The target is a cupin type-2 domain-containing protein from Bacteroidota, a member of a large family built around a compact β-barrel. The sequence used here may be a single domain of it.

Target sequence: MATVLKSNEREFKENPNKIDNFRVFSDISRIKKGINPQNLNFDLRQLNPGQYCAAYHFHRYAEELFMIISGSATLRTPKGLEIVNSGDLIFFEKGETGAHQLYNHTEAPCIYLDIRTFIGYDVCEYPDSNKIFLVPSYEIFNKDTQVNYFDGEENIQEKWKQLKNKEE

The binder is a 63-residue minibinder made of four short helices.

Starting design: MAEEELEEILEKLKQYIEEDGSDPDDFFASDEVQELVREFLRIARKHGLDEYLDALYELLRQI

Modelled complex:
């Protein structure tokens, strides 16, 4: 069944858990109408002057597309900074080359459509803070803790002794 | 008891989704939300409650 989200029924709700400079409003009408996409996540966002849309990040397993509906913003990618304007489409590849962040350098709101693919799982990386974010468990880890495959496995015989003692 | 705790956490997370919308970076910026998800995972994994793990993942997929 098709569901229409009317432009005159948008409700941009401020996110109460924001930190300074990372405030974005999302239109809540999708959630209120019970739209829960299986493979094509989408949301309409409002980025107010002087704010950043998210931490600088990329997806290992999702493609992302922005369409600027109204206003303008500065887009950060691995290639640098670029101004994007109403009517522009921005495609983000999977992996490091798709890393991105929007900053509203203007005096007016920037409204954009944010579309993301979803294959049932994802891994987001945050190059500025060296973090990994696992989807769907939403667990966040510091990448500085990368280890070798057998690290922590040195006591396998003692582990099995303990397991056998519990079986007795 | 474990199931009751998991149901309570799910209800709280549903309320946060209604209030915060669909931006995972802003939703998970809340320390309270992160603690609720961590505690949910700990309880569900400890007790082998796979149906509750699936319920959590389905709920968070809205974000």
């Amino acid at each position: 069944m098709a569901t229409v989200l009317k432009s005159n029924e948008r409700e941009f709700k401020e996110n109460p858990n924001k930190i300074d400079n990372f405030r974005v409003f999302s239109d809540i009408s999708r959630i209120k109408k019970g739209i829960n996409p299986q493979n094509l996540n989408f949301d309409l966002r409002q980025l107010n002057p002087g704010q950043y849309c998210a931490a600088y990040h990329f997806h290992r397993y999702a493609e992302e597309l922005f369409m600027i509906i109204s206003g303008s913003a500065t887009l950060r990618t691995p290639k640098g900074l670029e101004i994007v304007n109403s009517g522009d489409l921005i495609f983000f590849e999977k992996g490091e080359t798709g890393a991105h962040q929007l900053y509203n350098h203007t005096e007016a709101p920037c409204i954009y459509l944010d579309i993301r693919t979803f294959i049932g799982y994802d891994v987001c990386e945050y190059p500025d803070s060296n973090k990994i974010f696992l989807v769907p468990s939403y667990e966040i880890f510091n990448k500085d803790t990368q280890v070798n495959y057998f690290d922590g496995e040195e006591n396998i015989q003692e582990k099995w002794k303990q397991l056998k003692n519990k079986e007795e | 008891m474990a199931e009751e705790e998991l149901e309570e956490i799910l209800e709280k997370l549903k309320q946060y989704i209604e209030e915060d919308g669909s931006d995972p970076d802003d939703f998970f910026a809340s320390d309270e939300v992160q603690e609720l998800v961590r505690e949910f995972l700990r309880i569900a994994r400890k007790h082998g409650l796979d149906e509750y793990l699936d319920a959590l993942y389905e709920l968070l997929r809205q974000i």

The site on the target mixes several surfaces. A loop runs from Lys13 to Lys18, a short helix carries Ile28, Arg30, Ile31 and Lys32, and strands supply residues such as Ser26, Asp43, Arg45, Phe133 and Tyr138. Greasy patches therefore sit beside charged and polar ones. Every structure and every effect described here is computed from the modelled interface, not measured in an experiment.

Each mutant is compared with the reference, meaning the best design so far. The first reference is the starting design, which the model cannot place on the target with any confidence.

## Mutant 1: Ala29Gln and Arg45Leu

The first mutant combines Ala29Gln in helix 2 with Arg45Leu in helix 3. Here is the call for the pair: predicted binding is down, so the starting design stays the reference. One substitution lengthens a small side chain and makes it polar; the other removes a positive charge. Neither the old nor the new residues have a dependable position against the target, so the contacts cannot explain the drop or divide the blame.

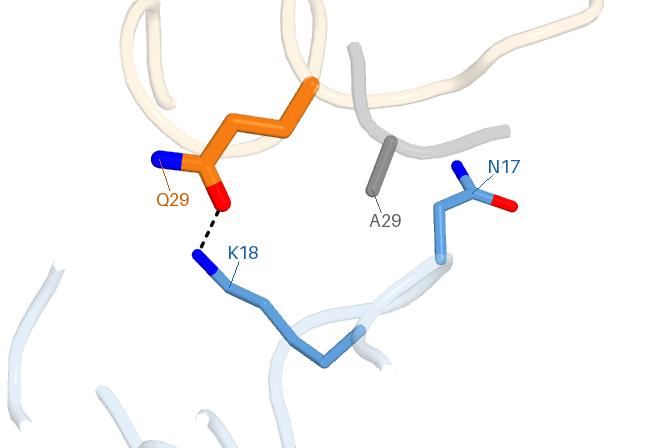
Binder substitution Ala29Gln near target Asn17 and Lys18, with the old side chain in gray, the new one in orange and the target's residues in blue. Only one of the repeated predictions is pictured each time, with dashes for its possible hydrogen bonds; the text follows the consensus of the predictions, so the two can differ.

## Mutant 2: Asp26Ile and Gln62Leu

This mutant places Asp26Ile in helix 2 and Gln62Leu in helix 4. Predicted binding to the target under the two substitutions is preserved, at about the reference's level, and the reference does not change. Both swaps trade a polar side chain for a greasy one. With no reliable placement before or after, the model offers no contacts from which to explain the result.

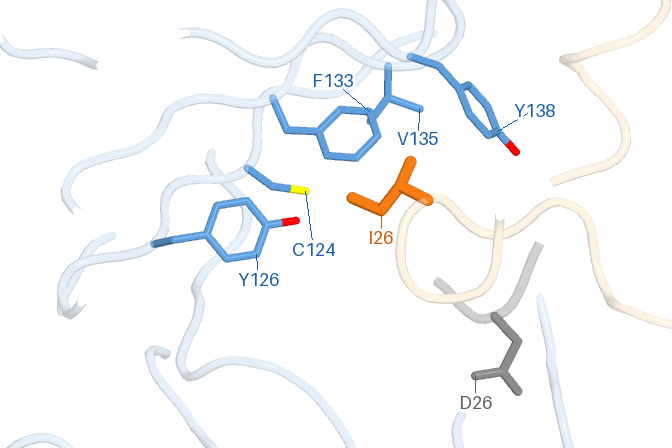
Binder substitution Asp26Ile, with the old binder laid onto the new pose, near target Phe133, Val135 and Tyr138.

## Mutant 3: Glu19Lys and Ser22Glu

Glu19Lys, at the end of helix 1, reverses a charge, while Ser22Glu adds a negative one in the loop that follows. As a result of these substitutions, predicted affinity toward the target is neither gained nor lost, and the starting design remains the reference. Again the binder has no trustworthy position, so it is unclear what either charge would face.

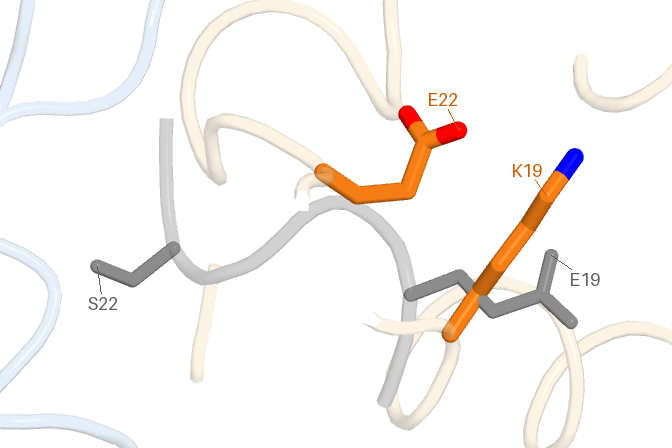
Binder substitutions Ser22Glu and Glu19Lys, with the old binder laid onto the new pose and no target residue close enough to be drawn.

## Mutant 4: Asp23Thr

A single substitution, Asp23Thr, changes the loop between helices 1 and 2. The entry for Asp23Thr lists its predicted effect on binding as favorable, and this mutant becomes the reference. Asp23 had no dependable contact; Thr23 now rests against the target's Ser26. Perhaps a small, uncharged polar side chain suits this polar spot better than an acid does.

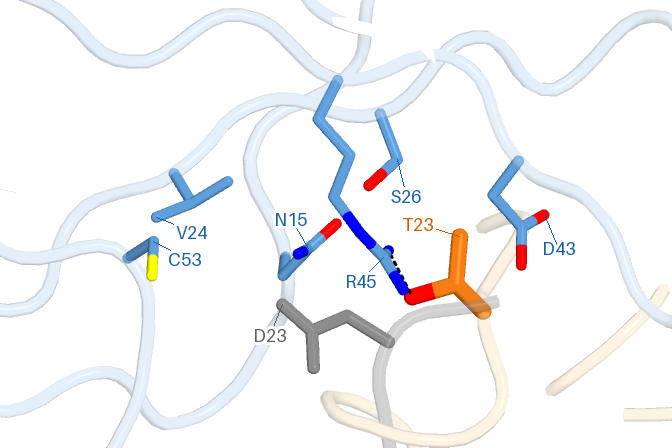
Binder substitution Asp23Thr near target Ser26, Asp43 and Arg45.

## Mutant 5: Glu58Phe and Arg61Phe

Both substitutions put phenylalanine into helix 4, at positions 58 and 61. The model suggests that Glu58Phe with Arg61Phe leaves affinity for the target lower than before, so the reference stands. In the reference, Glu58 only grazes the target's Asn36. Arg61 does more: it hydrogen-bonds to Asn36 and to the backbone of Pro37, and lies against Phe118. In the mutant, neither phenylalanine has a reliable placement. A likely factor is that phenylalanine's side chain cannot replace arginine's hydrogen bonds, though the two changes were not separated.

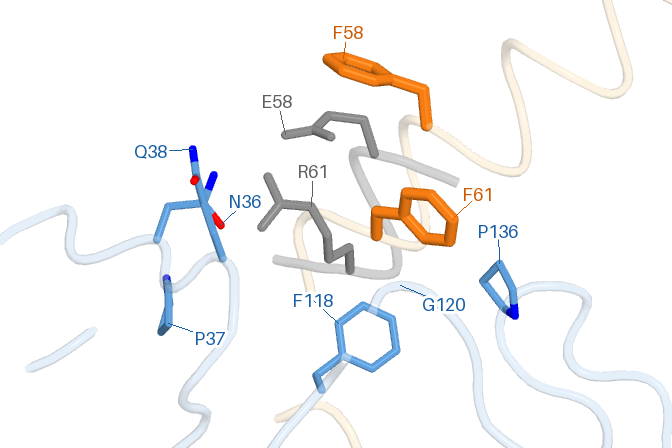
Binder substitutions Arg61Phe and Glu58Phe near target Asn36, Pro37 and Phe118.

## Mutant 6: Gly21His

Gly21His puts a ring where the loop after helix 1 had no side chain at all. Here is the call for Gly21His: predicted binding is flat, and the reference is kept. Gly21 makes only glancing contact with the target's Lys13 and Ile28, whereas His21 sits against Ile28 and Lys32. The added contact brings no predicted benefit, and the contacts do not show why.

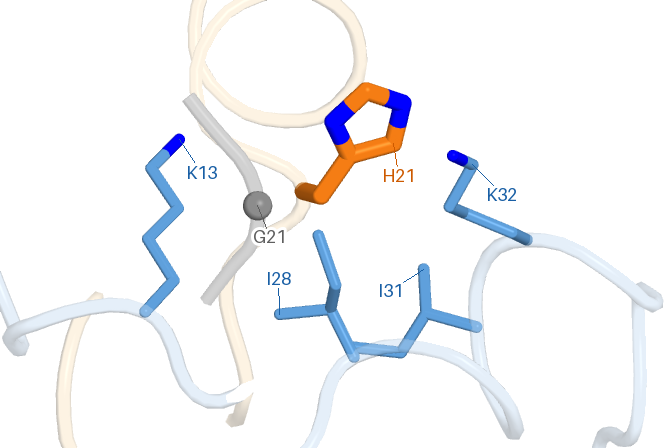
Binder substitution Gly21His near target Lys13, Ile28, Ile31 and Lys32.

## Mutant 7: Asp20Tyr and Ile63Leu

Asp20Tyr falls at the end of helix 1, and Ile63Leu is the last residue of the chain. Predicted binding to the target under this pair is improved, and the mutant becomes the reference. Asp20 offered a backbone hydrogen bond to the target's Lys13; Tyr20 instead lies along Glu14, Asn15 and Pro16. At the other end, Ile63 brushed Tyr138, while Leu63 nestles against it and makes a backbone hydrogen bond to Arg116.

The whole pose shifts too, bringing binder Tyr16 into a hydrogen bond with Asn15, Thr23 against Arg45 and Pro24 against Tyr138. Tyrosine's broad aromatic face probably suits the loop around Pro16, but the credit is shared between the two substitutions.

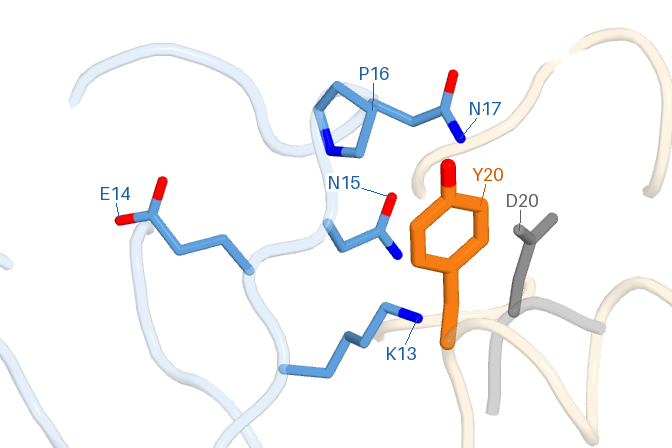
Binder substitution Asp20Tyr near target Lys13, Glu14, Asn15 and Pro16.

## Mutant 8: Tyr20Thr, Asp25Met and Tyr57Phe

Three substitutions come together: Tyr20Thr in helix 1, Asp25Met in helix 2 and Tyr57Phe in helix 4. As a result of the trio, predicted affinity toward the target is lost, and the reference is unchanged. Thr20 keeps Pro16 but gives up Glu14 and Asn15. Asp25 had salt bridges to the target's Lys18 and Arg45; Met25 sits against Cys53 and Ala54 instead. Phe57 touches the same Pro136 and Ser137 as Tyr57 did. An uncharged methionine cannot form those salt bridges, which may account for part of the loss.

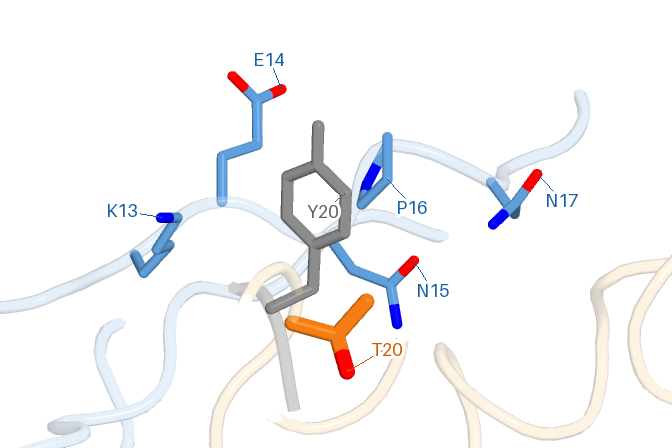
Binder substitution Tyr20Thr near target Glu14, Asn15 and Pro16.

## Mutant 9: Phe28Leu

Phe28Leu, in helix 2, exchanges an aromatic ring for a smaller branched side chain. The entry for Phe28Leu lists its predicted effect on binding as favorable, and by a wide margin; the mutant becomes the reference. Both residues touch the target's Phe133, Tyr138 and Ile140, and the only new contact is binder Gln62 against Ile31. Since the partners are the same, the contacts explain little. A slimmer side chain may simply fit this greasy patch with less crowding.

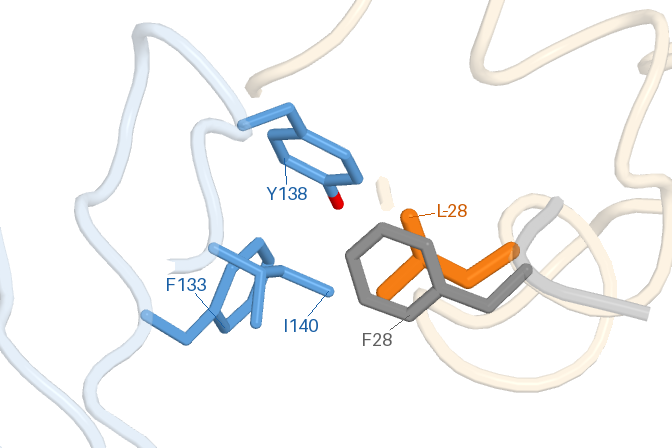
Binder substitution Phe28Leu near target Phe133, Tyr138 and Ile140.

## Mutant 10: Ser22Met and Gln62Pro

Ser22Met alters the loop after helix 1, and Gln62Pro the end of helix 4. The model suggests that this pair leaves affinity for the target far lower than before, so the reference holds. Ser22 had a hydrogen bond to the target's Ser26, a backbone one to Arg30 and contact with Ile31; Met22 reaches only Pro16. Gln62 loses its backbone hydrogen bond to Arg30 and its contact with Ile31, leaving Pro62 with slight touches on Asn36 and Asn41.

Elsewhere, Tyr16 gives up its hydrogen bond to Asn15, and binder Asp25 ends up near the target's Asp43, a like charge. Methionine's nonpolar side chain cannot stand in for serine's hydrogen bond, a plausible part of the loss, but the two substitutions are not separated.

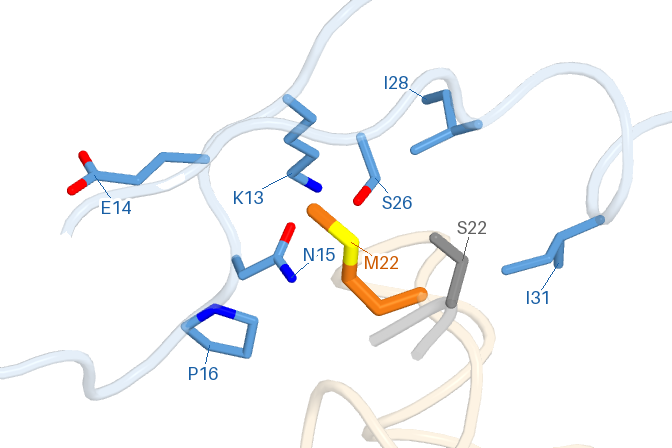
Binder substitution Ser22Met near target Pro16, Ser26 and Ile31.

## Mutant 11: Gly21His

Gly21His returns, now on a reference that carries Tyr20, Thr23, Leu28 and Leu63. Here is the call for Gly21His in this setting: predicted binding is down, and the reference stays. His21 settles against the target's Lys13 and Ile28, where Gly21 only skimmed Ile31. Meanwhile the neighbors lose contacts: Ser22 its backbone hydrogen bond to Arg30, Thr23 its touch on Asp43, and Asp25 its touch on Ala54. The bulk of histidine may be pushing this loop out of a good arrangement.

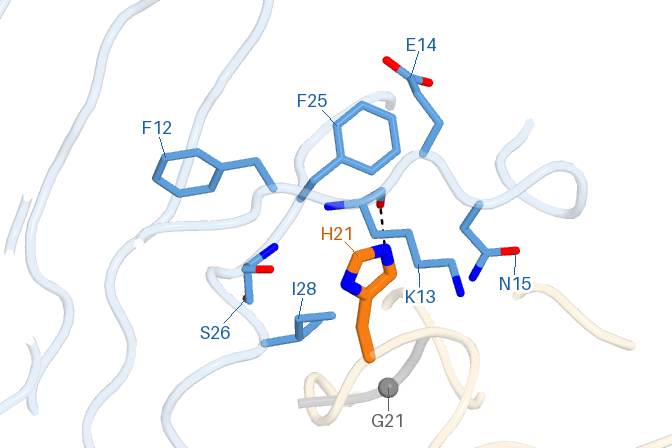
Binder substitution Gly21His near target Lys13, Ser26 and Ile28.

## Mutant 12: Leu28Met and Leu56Phe

Leu28Met revisits helix 2, and Leu56Phe enlarges a side chain in helix 4. Predicted binding to the target under the pair is preserved, and the reference is retained. Met28 keeps all three partners: Phe133, Tyr138 and Ile140. Phe56 gains contact with the target's Ser137, which Leu56 did not steadily reach. Against that, Ser22 loses its hydrogen bond to Ser26, and Arg61 a backbone one to Asn41. These gains and losses may offset each other.

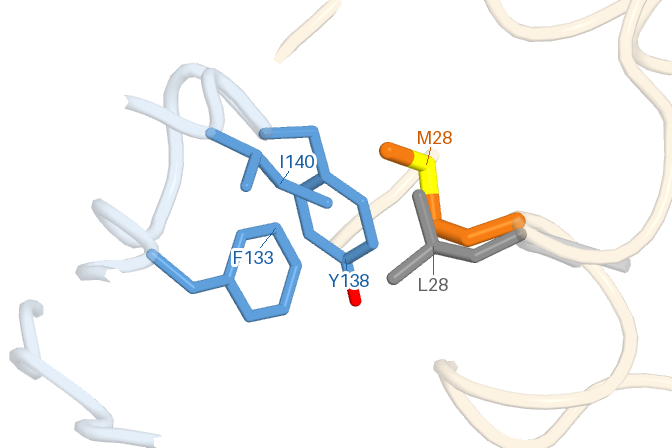
Binder substitution Leu28Met, made alongside Leu56Phe, near target Phe133, Tyr138 and Ile140.

## Mutant 13: Leu28Met

Here Leu28Met is made alone. As a result of Leu28Met, predicted affinity toward the target is neither gained nor lost, and leucine stays in the reference. Met28 still meets Phe133 and Tyr138 but no longer Ile140, while Ser22 picks up a hydrogen bond to the target's Asp43. Both side chains are flexible, nonpolar and free of rings, which probably makes them near equivalents here.

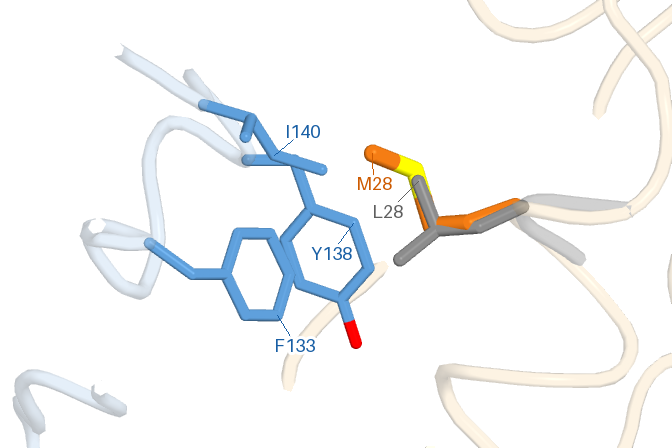
Binder substitution Leu28Met, made alone, near target Phe133, Tyr138 and Ile140.

## Mutant 14: Glu18Phe, Thr23His and Asp25Glu

This mutant changes helix 1 with Glu18Phe, the loop with Thr23His and helix 2 with Asp25Glu. The entry for the trio lists its predicted effect on binding as favorable, and it becomes the reference. Glu18 scarcely met the target's Ile28 and Ile31; Phe18 lies against Ile31 and Lys32. His23 stays beside Asp43 and Arg45, exchanging Thr23's hydrogen bond to Arg45 for one to Asp114. Glu25 keeps the salt bridges to Lys18 and Arg45 and adds a hydrogen bond to the backbone of Ala54.

Nearby, Ser22 now hydrogen-bonds to Arg30 and Asp43 rather than Ser26, and Asp26 gains a salt bridge to Arg45. A greasy ring is a more natural neighbor for Ile31 than an acid, but no single substitution can claim the gain.

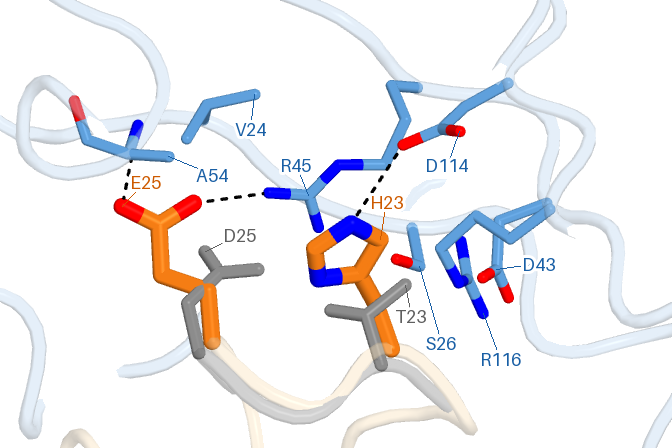
Binder substitutions Asp25Glu and Thr23His near target Asp43, Arg45, Ala54 and Asp114.

## Mutant 15: Asp26Gln, Leu41Asn and Leu60Val

The substitutions are Asp26Gln in helix 2, Leu41Asn in helix 3 and Leu60Val in helix 4. The model suggests that together they leave affinity for the target far lower than before, so the reference stands. Asp26 had salt bridges to Lys18 and Arg45, a hydrogen bond to Ser26 and a backbone one to Asn15. Gln26 keeps contact with Asn15 and hydrogen-bonds to the backbone of Lys13.

Asn41 swaps leucine's contact with Ser137 and Glu139 for a hydrogen bond to Ser137's backbone, and Val60 still reaches Tyr138. The loss of Asp26's negative charge beside two basic residues is a reasonable suspect, though not an isolated one.

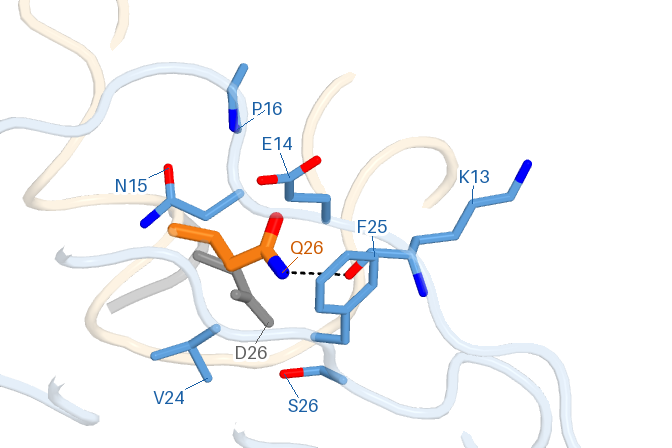
Binder substitution Asp26Gln, made alongside Leu41Asn and Leu60Val, near target Lys13, Asn15 and Ser26.

## Mutant 16: Leu6Ala, Asp26Gln and Leu28Met

Asp26Gln appears again, this time with Leu6Ala in helix 1 and Leu28Met in helix 2. Here is the call for this trio: predicted binding is sharply down, and the reference is kept. Gln26 holds on to Asn15 but again loses the salt bridges to Lys18 and Arg45. Met28 drops Ile140, and position 6 has no steady target contact in either version. Phe18 also leaves Ile31, and Tyr20 leaves Lys13 and Glu14. The missing charge at position 26 may again contribute, but Leu6Ala could matter through the binder's own packing.

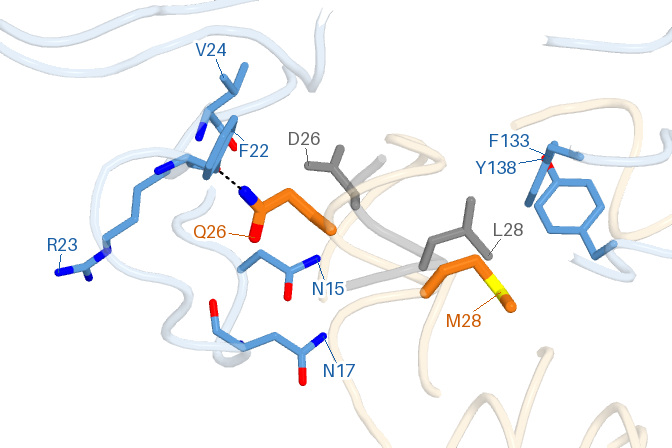
Binder substitutions Asp26Gln and Leu28Met near target Asn15, Phe133 and Tyr138.

## Mutant 17: Met1Gly, Gly21His and Leu60Val

The last mutant joins Met1Gly at the start of the chain, Gly21His in the loop and Leu60Val in helix 4. Predicted binding to the target under this trio is severely impaired, and the reference remains in place. Met1 had no steady contact, Gly21 lightly met Ile28 and Ile31, and Leu60 lay against Tyr138. None of the replacements has a dependable position. Histidine's bulk in the loop may again be unwelcome, but the lost placement prevents a firmer explanation.

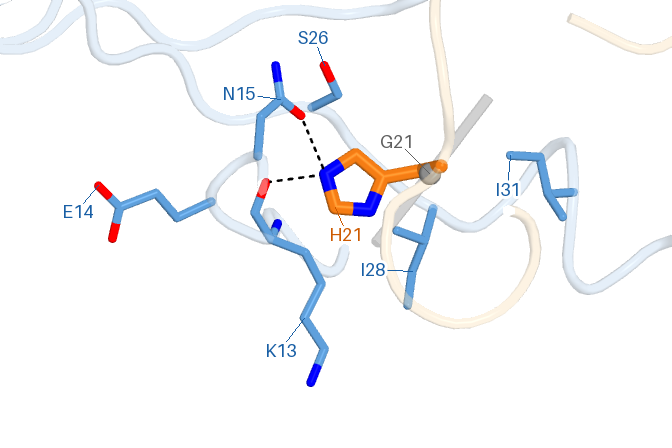
Binder substitution Gly21His, made alongside Met1Gly and Leu60Val, near target Lys13, Ser26, Ile28 and Ile31.

## The best design

The overall best is mutant 14. It differs from the starting design by Glu18Phe, Asp20Tyr, Asp23His, Asp25Glu, Phe28Leu and Ile63Leu. Its binding is predicted to be far better than the start's, and the model now places it confidently.

Final design: MAEEELEEILEKLKQYIFEYGSHPEDFLASDEVQELVREFLRIARKHGLDEYLDALYELLRQL

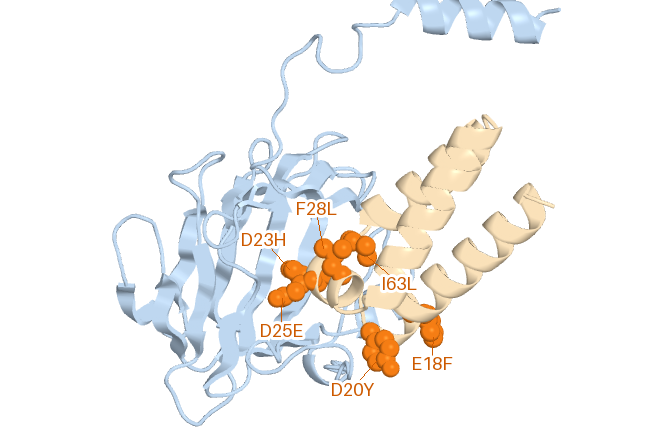
The whole final complex, with the target in pale blue, the binder in pale orange and the side chains that differ from the start as orange spheres.

## What this target wants from a binder

The predictions favor a greasy, ring-free side chain at binder position 28, facing the target's Phe133, Tyr138 and Ile140. This is the best-supported lesson: leucine far outranks phenylalanine in a single swap, and methionine alone does about as well as leucine.

Beside it, they favor acids at positions 25 and 26, facing Lys18 and Arg45. Mutants that lose either acid from a confidently placed binder rank lower, although always with other changes present. Isoleucine at 26 made no difference in the starting design, but that binder had no reliable pose.

Along helix 1, an aromatic residue at 20 appears to suit the loop around Pro16, and one at 18 the greasy side of Ile31; both arrived with other substitutions. In the next loop, glycine at 21 looks safest, since histidine there never helps. Serine at 22 supplies hydrogen bonds to Arg30 and Asp43, and position 23 favors an uncharged polar residue over aspartate, with threonine tested alone and histidine only in company.

On the far side, Leu41, Tyr57, Leu60 and Leu63 cover the area around Pro136 to Glu139, while Arg61 holds the backbone of Pro37 and lies against Phe118. The predictions advise against trading that arginine for a greasy ring, placing proline at 62, or giving up the acids that face Lys18 and Arg45, with the caution that each of these losses came in a combination.